The target is a bacterial thiamine pyrophosphate enzyme N-terminal TPP-binding domain-containing protein.

Target sequence: MSANKITGRSAFLALLKDEGITHLFGNPGTTELPIMDALSEHTDLNYLMSMQESLVVYMAEGYSRASGKLSACNVHVAPGLGNAMGAIYAAKFANTPIIITAGQQELGHGLTEPLLYDSLVPMAEPLVKWAVEVTRLQDLPRIVRRAAKIAMTPPMGPVFISLPGDILNEEDALELGSRTRIQTKVCPTEET

Starting minibinder sequence: HSSKREIYEFMAKNIEKAEQQMLEEAQELEDDDDDDGENEELIEILLMAADGAYETLQEIREKL

The two are predicted to dock like this:
């Protein structure tokens, strides 16, 4: 087989599933287009829509609070992250584990939107357990795994990942991690 | 420098709006419910999220 080439968008969804995430929240008009394209390859991931972009993070928080399970969401950097600050505060207050991702779409961004992006990320940092930006595709697996671990380590809470469109569109050979560790733990070493 | 009170008031206003919107959306799904299986999970999620928003709103208002 050729090298394992995968787009950043497909790798992101695969990594979420590998960490046990079954629910991804978004709004079709604002969820990053690369992620929407990749969802057709990941039909076992439940993509749940809010009718309003402003409610995406609130719904991810509600699911995780009700279920005790980690969820993820994707919003547009502006205005999505700004609208979500209340939900991020709620997740911090309630110790609710969620992964919040935001990135830029190339279409529809002017010079002022990059400036808003820089302002909104520092605003989110004091409300989350960890805030990070993916600057290289090769770092994506390590960042997603660490985000999931941080969110689920008590006291549980929200984690923010800045996930630029350039990363989502890039394609490369990636080592995504392995379900082999899980299978190794279920090996029959506990025979009676 | 936005004052601490101004920041909390801004957050409280946004949370209150989101709570109302989530309750309205849940009601619309209940009123238009021809497929109980598909809408019930979304309704439960919206109601739980609205409840969390309400609790957070009360906590923020105590800081005001």
């Amino acid at each position: 087989m050729s090298a394992n080439k995968i787009t950043g968008r497909s790798a992101f969804l695969a990594l979420l599933k590998d960490e046990g995430i079954t629910h991804l929240f978004g709004n079709p008009g604002t969820t990053e287009l690369p992620i929407m394209d990749a969802l057709s390859e990941h039909t076992d991931l439940n993509y749940l829509m809010s009718m309003q972009e402003s409610l995406v993070v609130y719904m991810a928080e509600g699911y995780s609070r009700a279920s005790g399970k980690l969820s993820a969401c994707n919003v547009h950097v502006a205005p999505g992250l700004g609208n979500a600050m209340g939900a991020i505060y709620a997740a911090k207050f309630a110790n609710t584990p969620i992964i919040i991702t935001a990135g830029q779409q190339e279409l529809g961004h002017g010079l002022t939107e990059p400036l808003l992006y820089d302002s909104l990320v520092p605003m989110a940092e004091p409300l989350v357990k960890w805030a990070v930006e993916v600057t290289r595709l090769q770092d994506l697996p390590r960042i997603v795994r660490r985000a999931a671990k941080i969110a689920m380590t008590p006291p549980m809470g929200p984690v923010f990942i800045s996930l630029p469109g350039d990363i989502l569109n890039e394609e490369d050979a990636l080592e995504l991690g392995s379900r082999t560790r899980i299978q190794t733990k279920v090996c029959p070493t506990e025979e009676t | 420098h936005s004052s601490k009170r101004e920041i909390y008031e801004f957050m409280a206003k946004n949370i209150e709006k989101a709570e109302q919107q989530m309750l309205e959306e849940a009601q619309e799904l209940e009123d238009d419910d021809d497929d109980d299986g598909e809408n019930e999970e979304l309704i439960e999620i919206l109601l739980m999220a609205a409840d969390g928003a309400y609790e957070t709103l009360q906590e923020i208002r105590e800081k005001l």

All structures, and every gain, loss or retention of binding, are computed rather than measured.

The first variant carries M48L, at a site on the binder's second helix that rests against target A66. The model reports essentially unaltered binding, so the starting design remains the running best. Leucine keeps that contact and adds a backbone hydrogen bond to target R65, apparently to little effect.

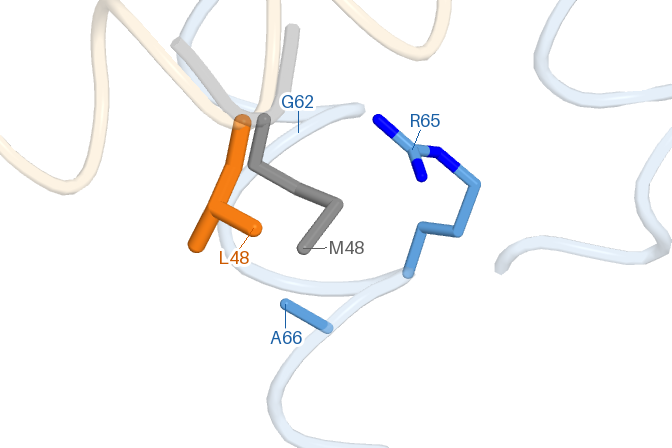
M48L beside target G62, R65 and A66, with the old side chain gray, the new one orange and target residues blue. Dashes in these pictures mark polar contacts in a single prediction; the text counts only contacts that most of the models share.

M22I changes a first-helix methionine that lies against target L55 and Y58. The mutation is predicted to hurt binding. The variant cannot be placed reliably; a β-branched side chain may fit this hydrophobic patch less well than flexible methionine.

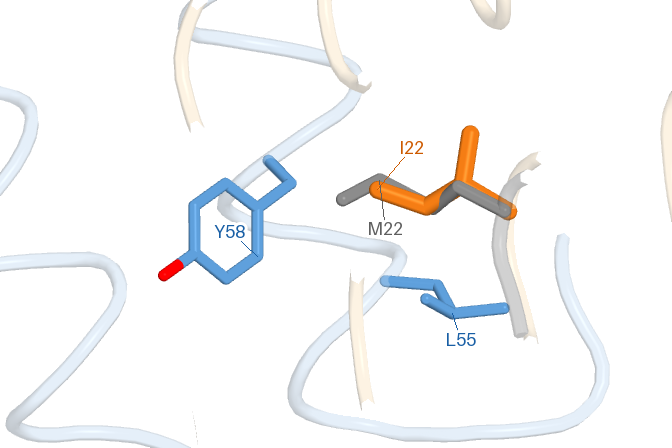
M22I with target L55 and Y58.

N14K, Q21E, E25Y and I45R come together. Binder N14 grazes target Y58, Q21 hydrogen-bonds to target Q52, E25 bonds to the backbone of target M51, and I45 sits against target F25, M59 and Y63. As modeled, the set appears to impair binding, and no dependable arrangement emerges. A charge in the hydrophobic site of I45 is one possible cause, but no mutation is isolated.

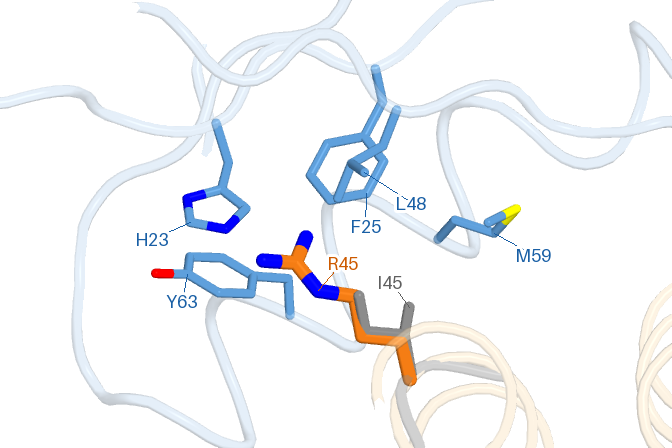
I45R overlaid on the earlier pose, with target H23, F25, L48, M59 and Y63.

M22S returns to the methionine facing target L55 and Y58. This variant's predicted grip is looser than that of the running best. Its placement is uncertain, but serine is probably too short and polar to cover those side chains.

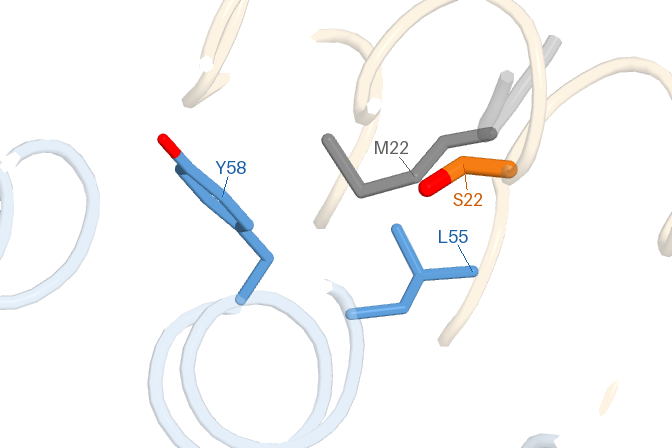
M22S with target L55 and Y58.

M11L alters a first-helix residue that contacts target Y89. With it applied, predicted binding is greatly enhanced, and the variant becomes the running best. L11 touches both M85 and Y89 of the target. Binder Y8 now meets target Y89 too, and binder N14 hydrogen-bonds to target Y58 and the backbone of target G86. Leucine may seat this whole stretch of helix more snugly.

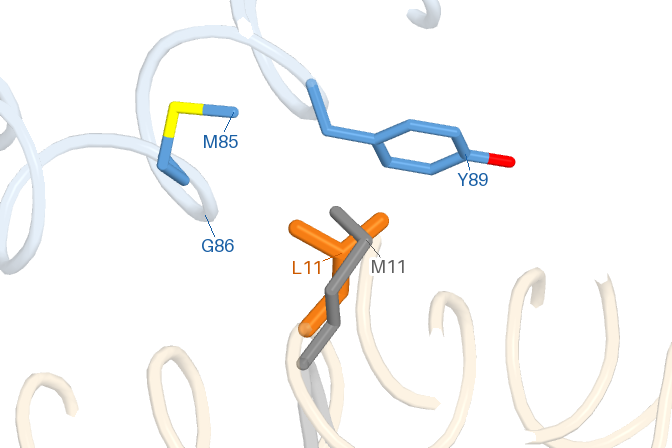
M11L with target M85, G86 and Y89.

E55A replaces a second-helix glutamate that forms a salt bridge with target R65. The model reports severely impaired binding and gives no trustworthy structure. Alanine can neither pair with the arginine nor reach far along it, which may explain the loss.

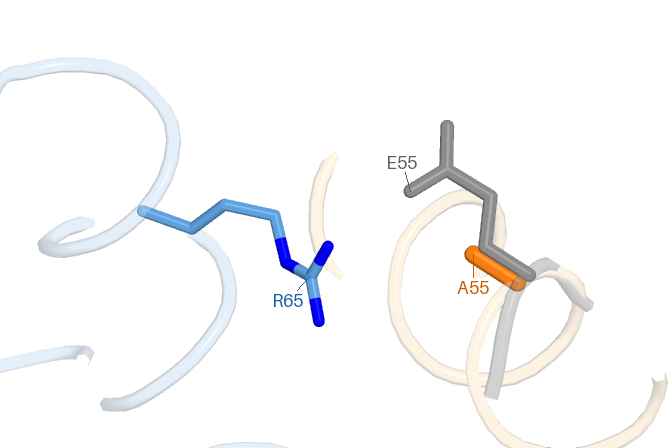
E55A overlaid on the earlier pose, with target R65.

E41D shortens a second-helix side chain that hydrogen-bonds to target H23. In the calculation, this hurts binding badly. D41 has no stable partner, and binder E59 loses its hydrogen bond and packing with target Y89. Since the charge is unchanged, reach seems to matter in this pose.

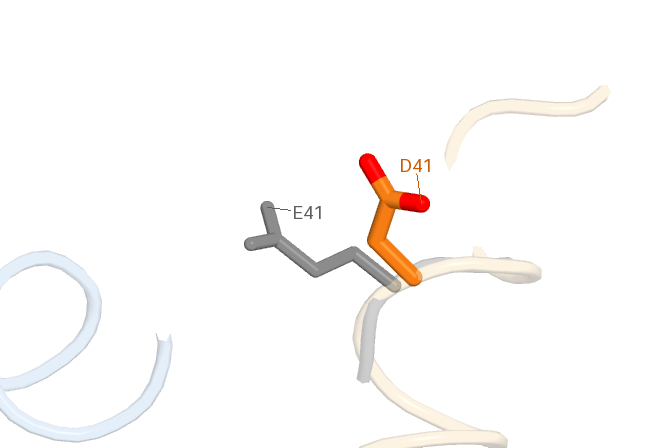
E41D, with the old binder overlaid on the new pose.

E25G affects a first-helix residue that now only brushes target S50, M51, Q52 and L55. The modeled mutation appears to weaken binding. G25 makes no lasting contact, and binder E59 no longer rests on target Y89. With so little direct contact at stake, glycine's tendency to destabilize helices is a plausible cause.

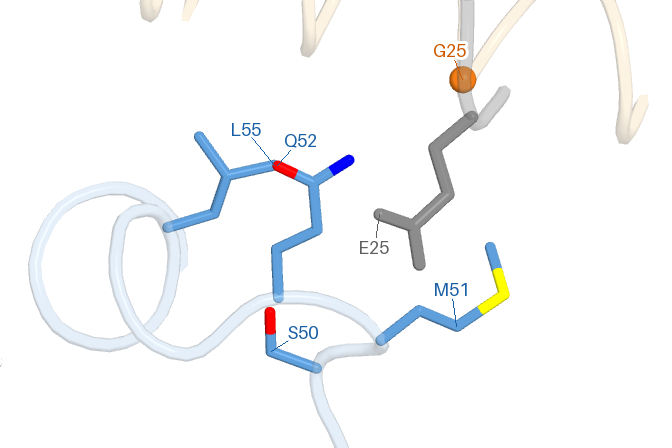
E25G with target S50, M51, Q52 and L55.

A49M enlarges a second-helix alanine in light contact with target Y58, M59 and G62. The variant's computed grip is far looser than before. No clear binding mode is found, and methionine probably lacks room so close to the target helix.

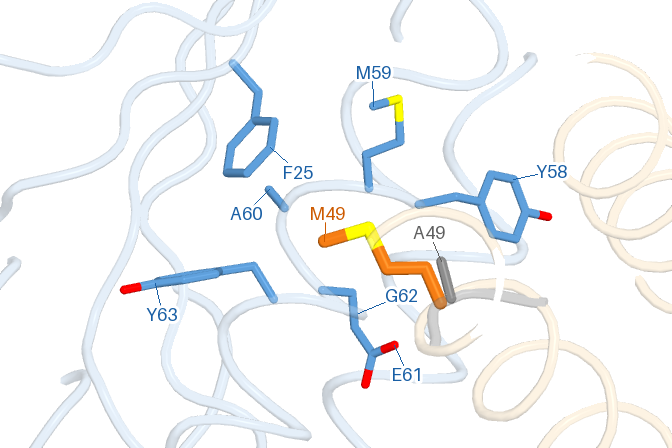
A49M overlaid on the earlier pose, with target F25 and Y58 through Y63.

M48Q puts a polar group at the site touching target A66. With this mutation, binding is expected to be roughly maintained, and the running best keeps M48. Glutamine makes the same contact, suggesting that the site tolerates polar and nonpolar side chains of similar size.

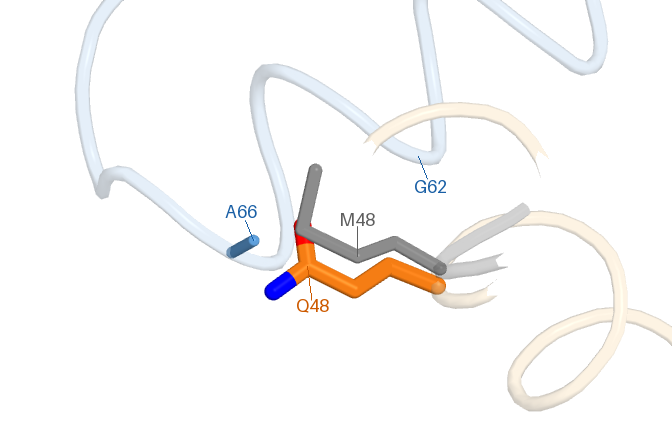
M48Q with target G62 and A66.

Another variant combines Q21N, M22F, A49N and T56S. Binder Q21 contacts target Q52 and L55, M22 covers target L55 and Y58, A49 skims the target helix around G62, and T56 meets target Y89 and A90. The model reports strongly impaired binding, with no reliable placement. Crowding at binder position 49 would fit the A49M result, although any of the mutations could contribute.

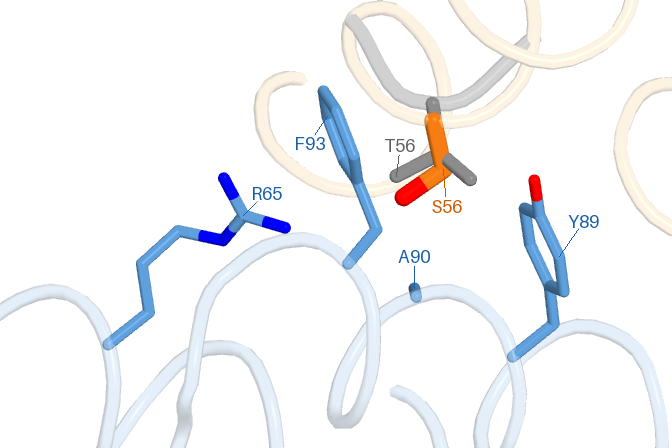
T56S overlaid on the earlier pose, with target R65, Y89, A90 and F93.

I7F changes a first-helix residue with no persistent target contact. The mutation is predicted to help binding and joins M11L in the running best. F7 reaches target M123, while binder E25 gains a hydrogen bond to target S50. The larger ring likely extends the hydrophobic interface.

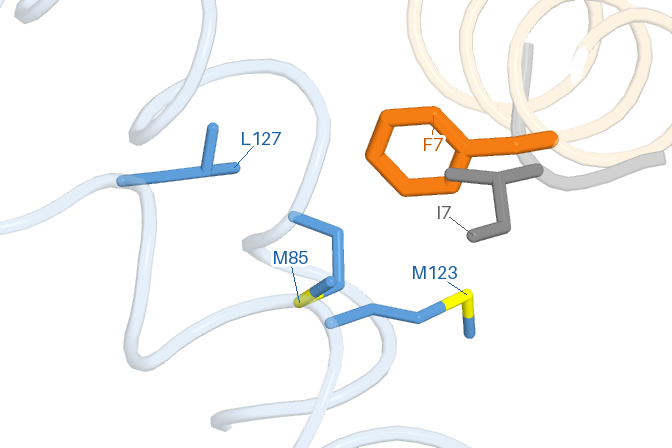
I7F with target M85, M123 and L127.

N14D, E25M, A53V and E59D are introduced together. Binder N14 hydrogen-bonds to target Y58 and the backbone of target N83 and G86, and E25 to target S50. On the binder's second helix, A53 has no regular partner, while E59 bonds to target Y89 and lies against it and target F93. As modeled, the combination appears to enhance binding, and all four mutations are carried forward.

The pose shifts. D14 hydrogen-bonds to target Y58, and both D14 and V53 press against that ring. D59 forms a salt bridge with target R65 while retaining the F93 contact, and M25 only grazes target M49, L55 and M59. Binder F7 gains target Y89, Y8 moves from target Y89 to F93, L11 trades target M85 for G86, and I15 leaves target G86. Fuller enclosure of target Y58 and the new charge pair may both help, but their effects cannot be separated.

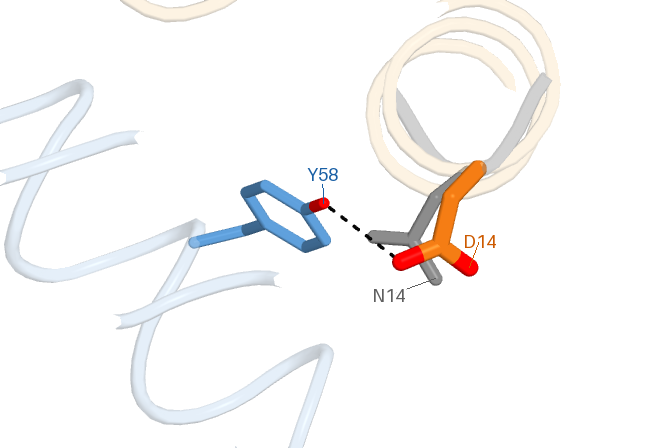
N14D with target Y58, the old binder overlaid on the new pose.

The next variant carries L11G, I15M, Q21W and I45V. Beforehand, L11 contacts target G86, Y89 and A90, I15 target Y58, Q21 target Q52 and L55, and I45 target H23 and F25. The predicted grip is much looser than that of the running best. G11 merely brushes target Y58, and W21 keeps target L55 but lacks the hydrogen bond to Q52. M15 and V45 retain their partners, with V45 adding target L48 and Y63. Removal of L11 is a likely contributor, given the M11L result, but is not tested alone.

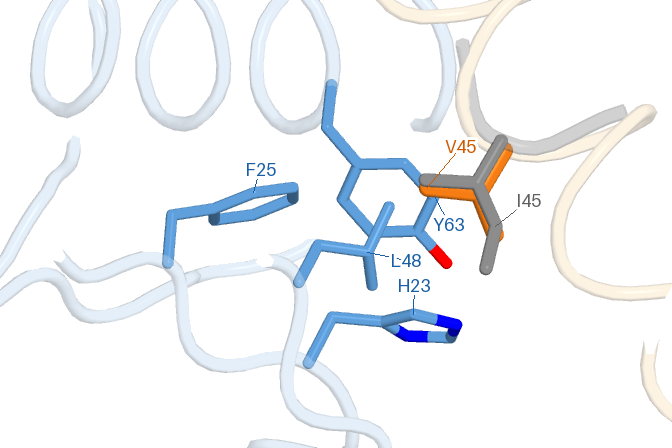
I45V with target H23, F25, L48 and Y63.

E41D recurs, with binder E41 now hydrogen-bonded to target N46. With it applied, predicted binding is about maintained, and the running best keeps E41. D41 again finds no stable partner. The shifted pose may depend less on this position, although the contacts do not establish why.

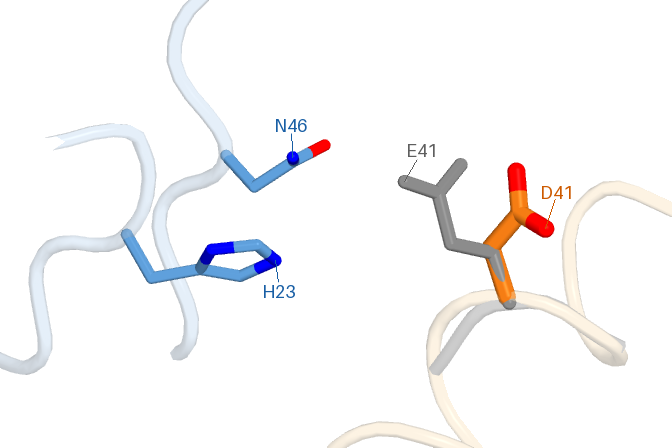
E41D with target H23 and N46.

A49N replaces an alanine now nestled against target M59, G62 and Y63. The model reports greatly impaired binding and cannot settle on a complex. As with methionine, the likely problem is too much bulk opposite the target's glycine.

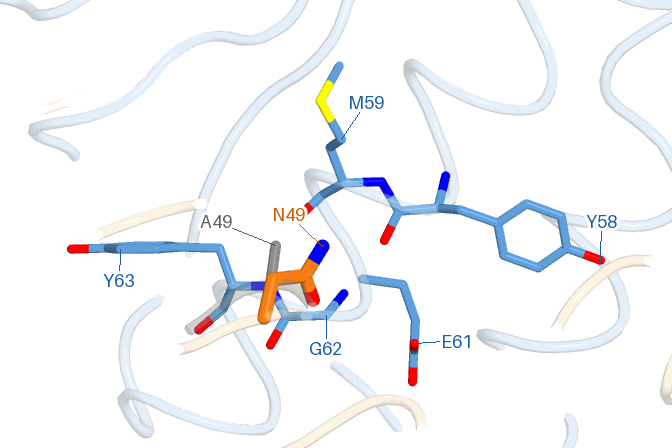
A49N overlaid on the earlier pose, with target Y58, M59, E61, G62 and Y63.

The best design overall carries I7F, M11L, N14D, E25M, A53V and E59D, and is predicted to bind far better than the starting design.

Final sequence: HSSKREFYEFLAKDIEKAEQQMLEMAQELEDDDDDDGENEELIEILLMAADGVYETLQDIREKL

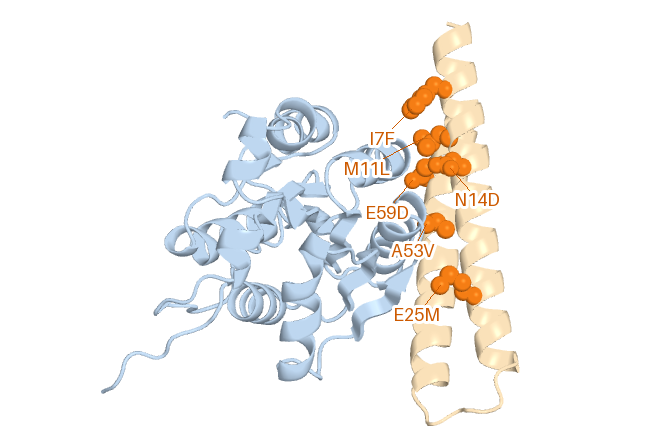
The final complex, with the target pale blue, the binder pale orange and side chains that differ from the start as orange spheres.

Against this target, the predictions favor a largely hydrophobic face spread over two helices. On the first, they favor phenylalanine at position 7 and leucine at 11 near target Y89, and methionine at 22 against target L55 and Y58. On the second, they favor a small alanine at 49 opposite target G62, and glutamate at 55 beside target R65. The best design also surrounds target Y58 with D14, I15, A18 and V53, pairs D59 with target R65, bonds Q21 to target Q52 and sets I45 against target F25, though none of these residues is tested alone.

Binder position 48 accepts methionine, leucine or glutamine, while glutamate is the safer choice at 41 because the cost of shortening it varies with the design. The predictions disfavor larger side chains at 49, isoleucine or serine at 22, alanine at 55, and glycine in the first helix at 25 and probably at 11.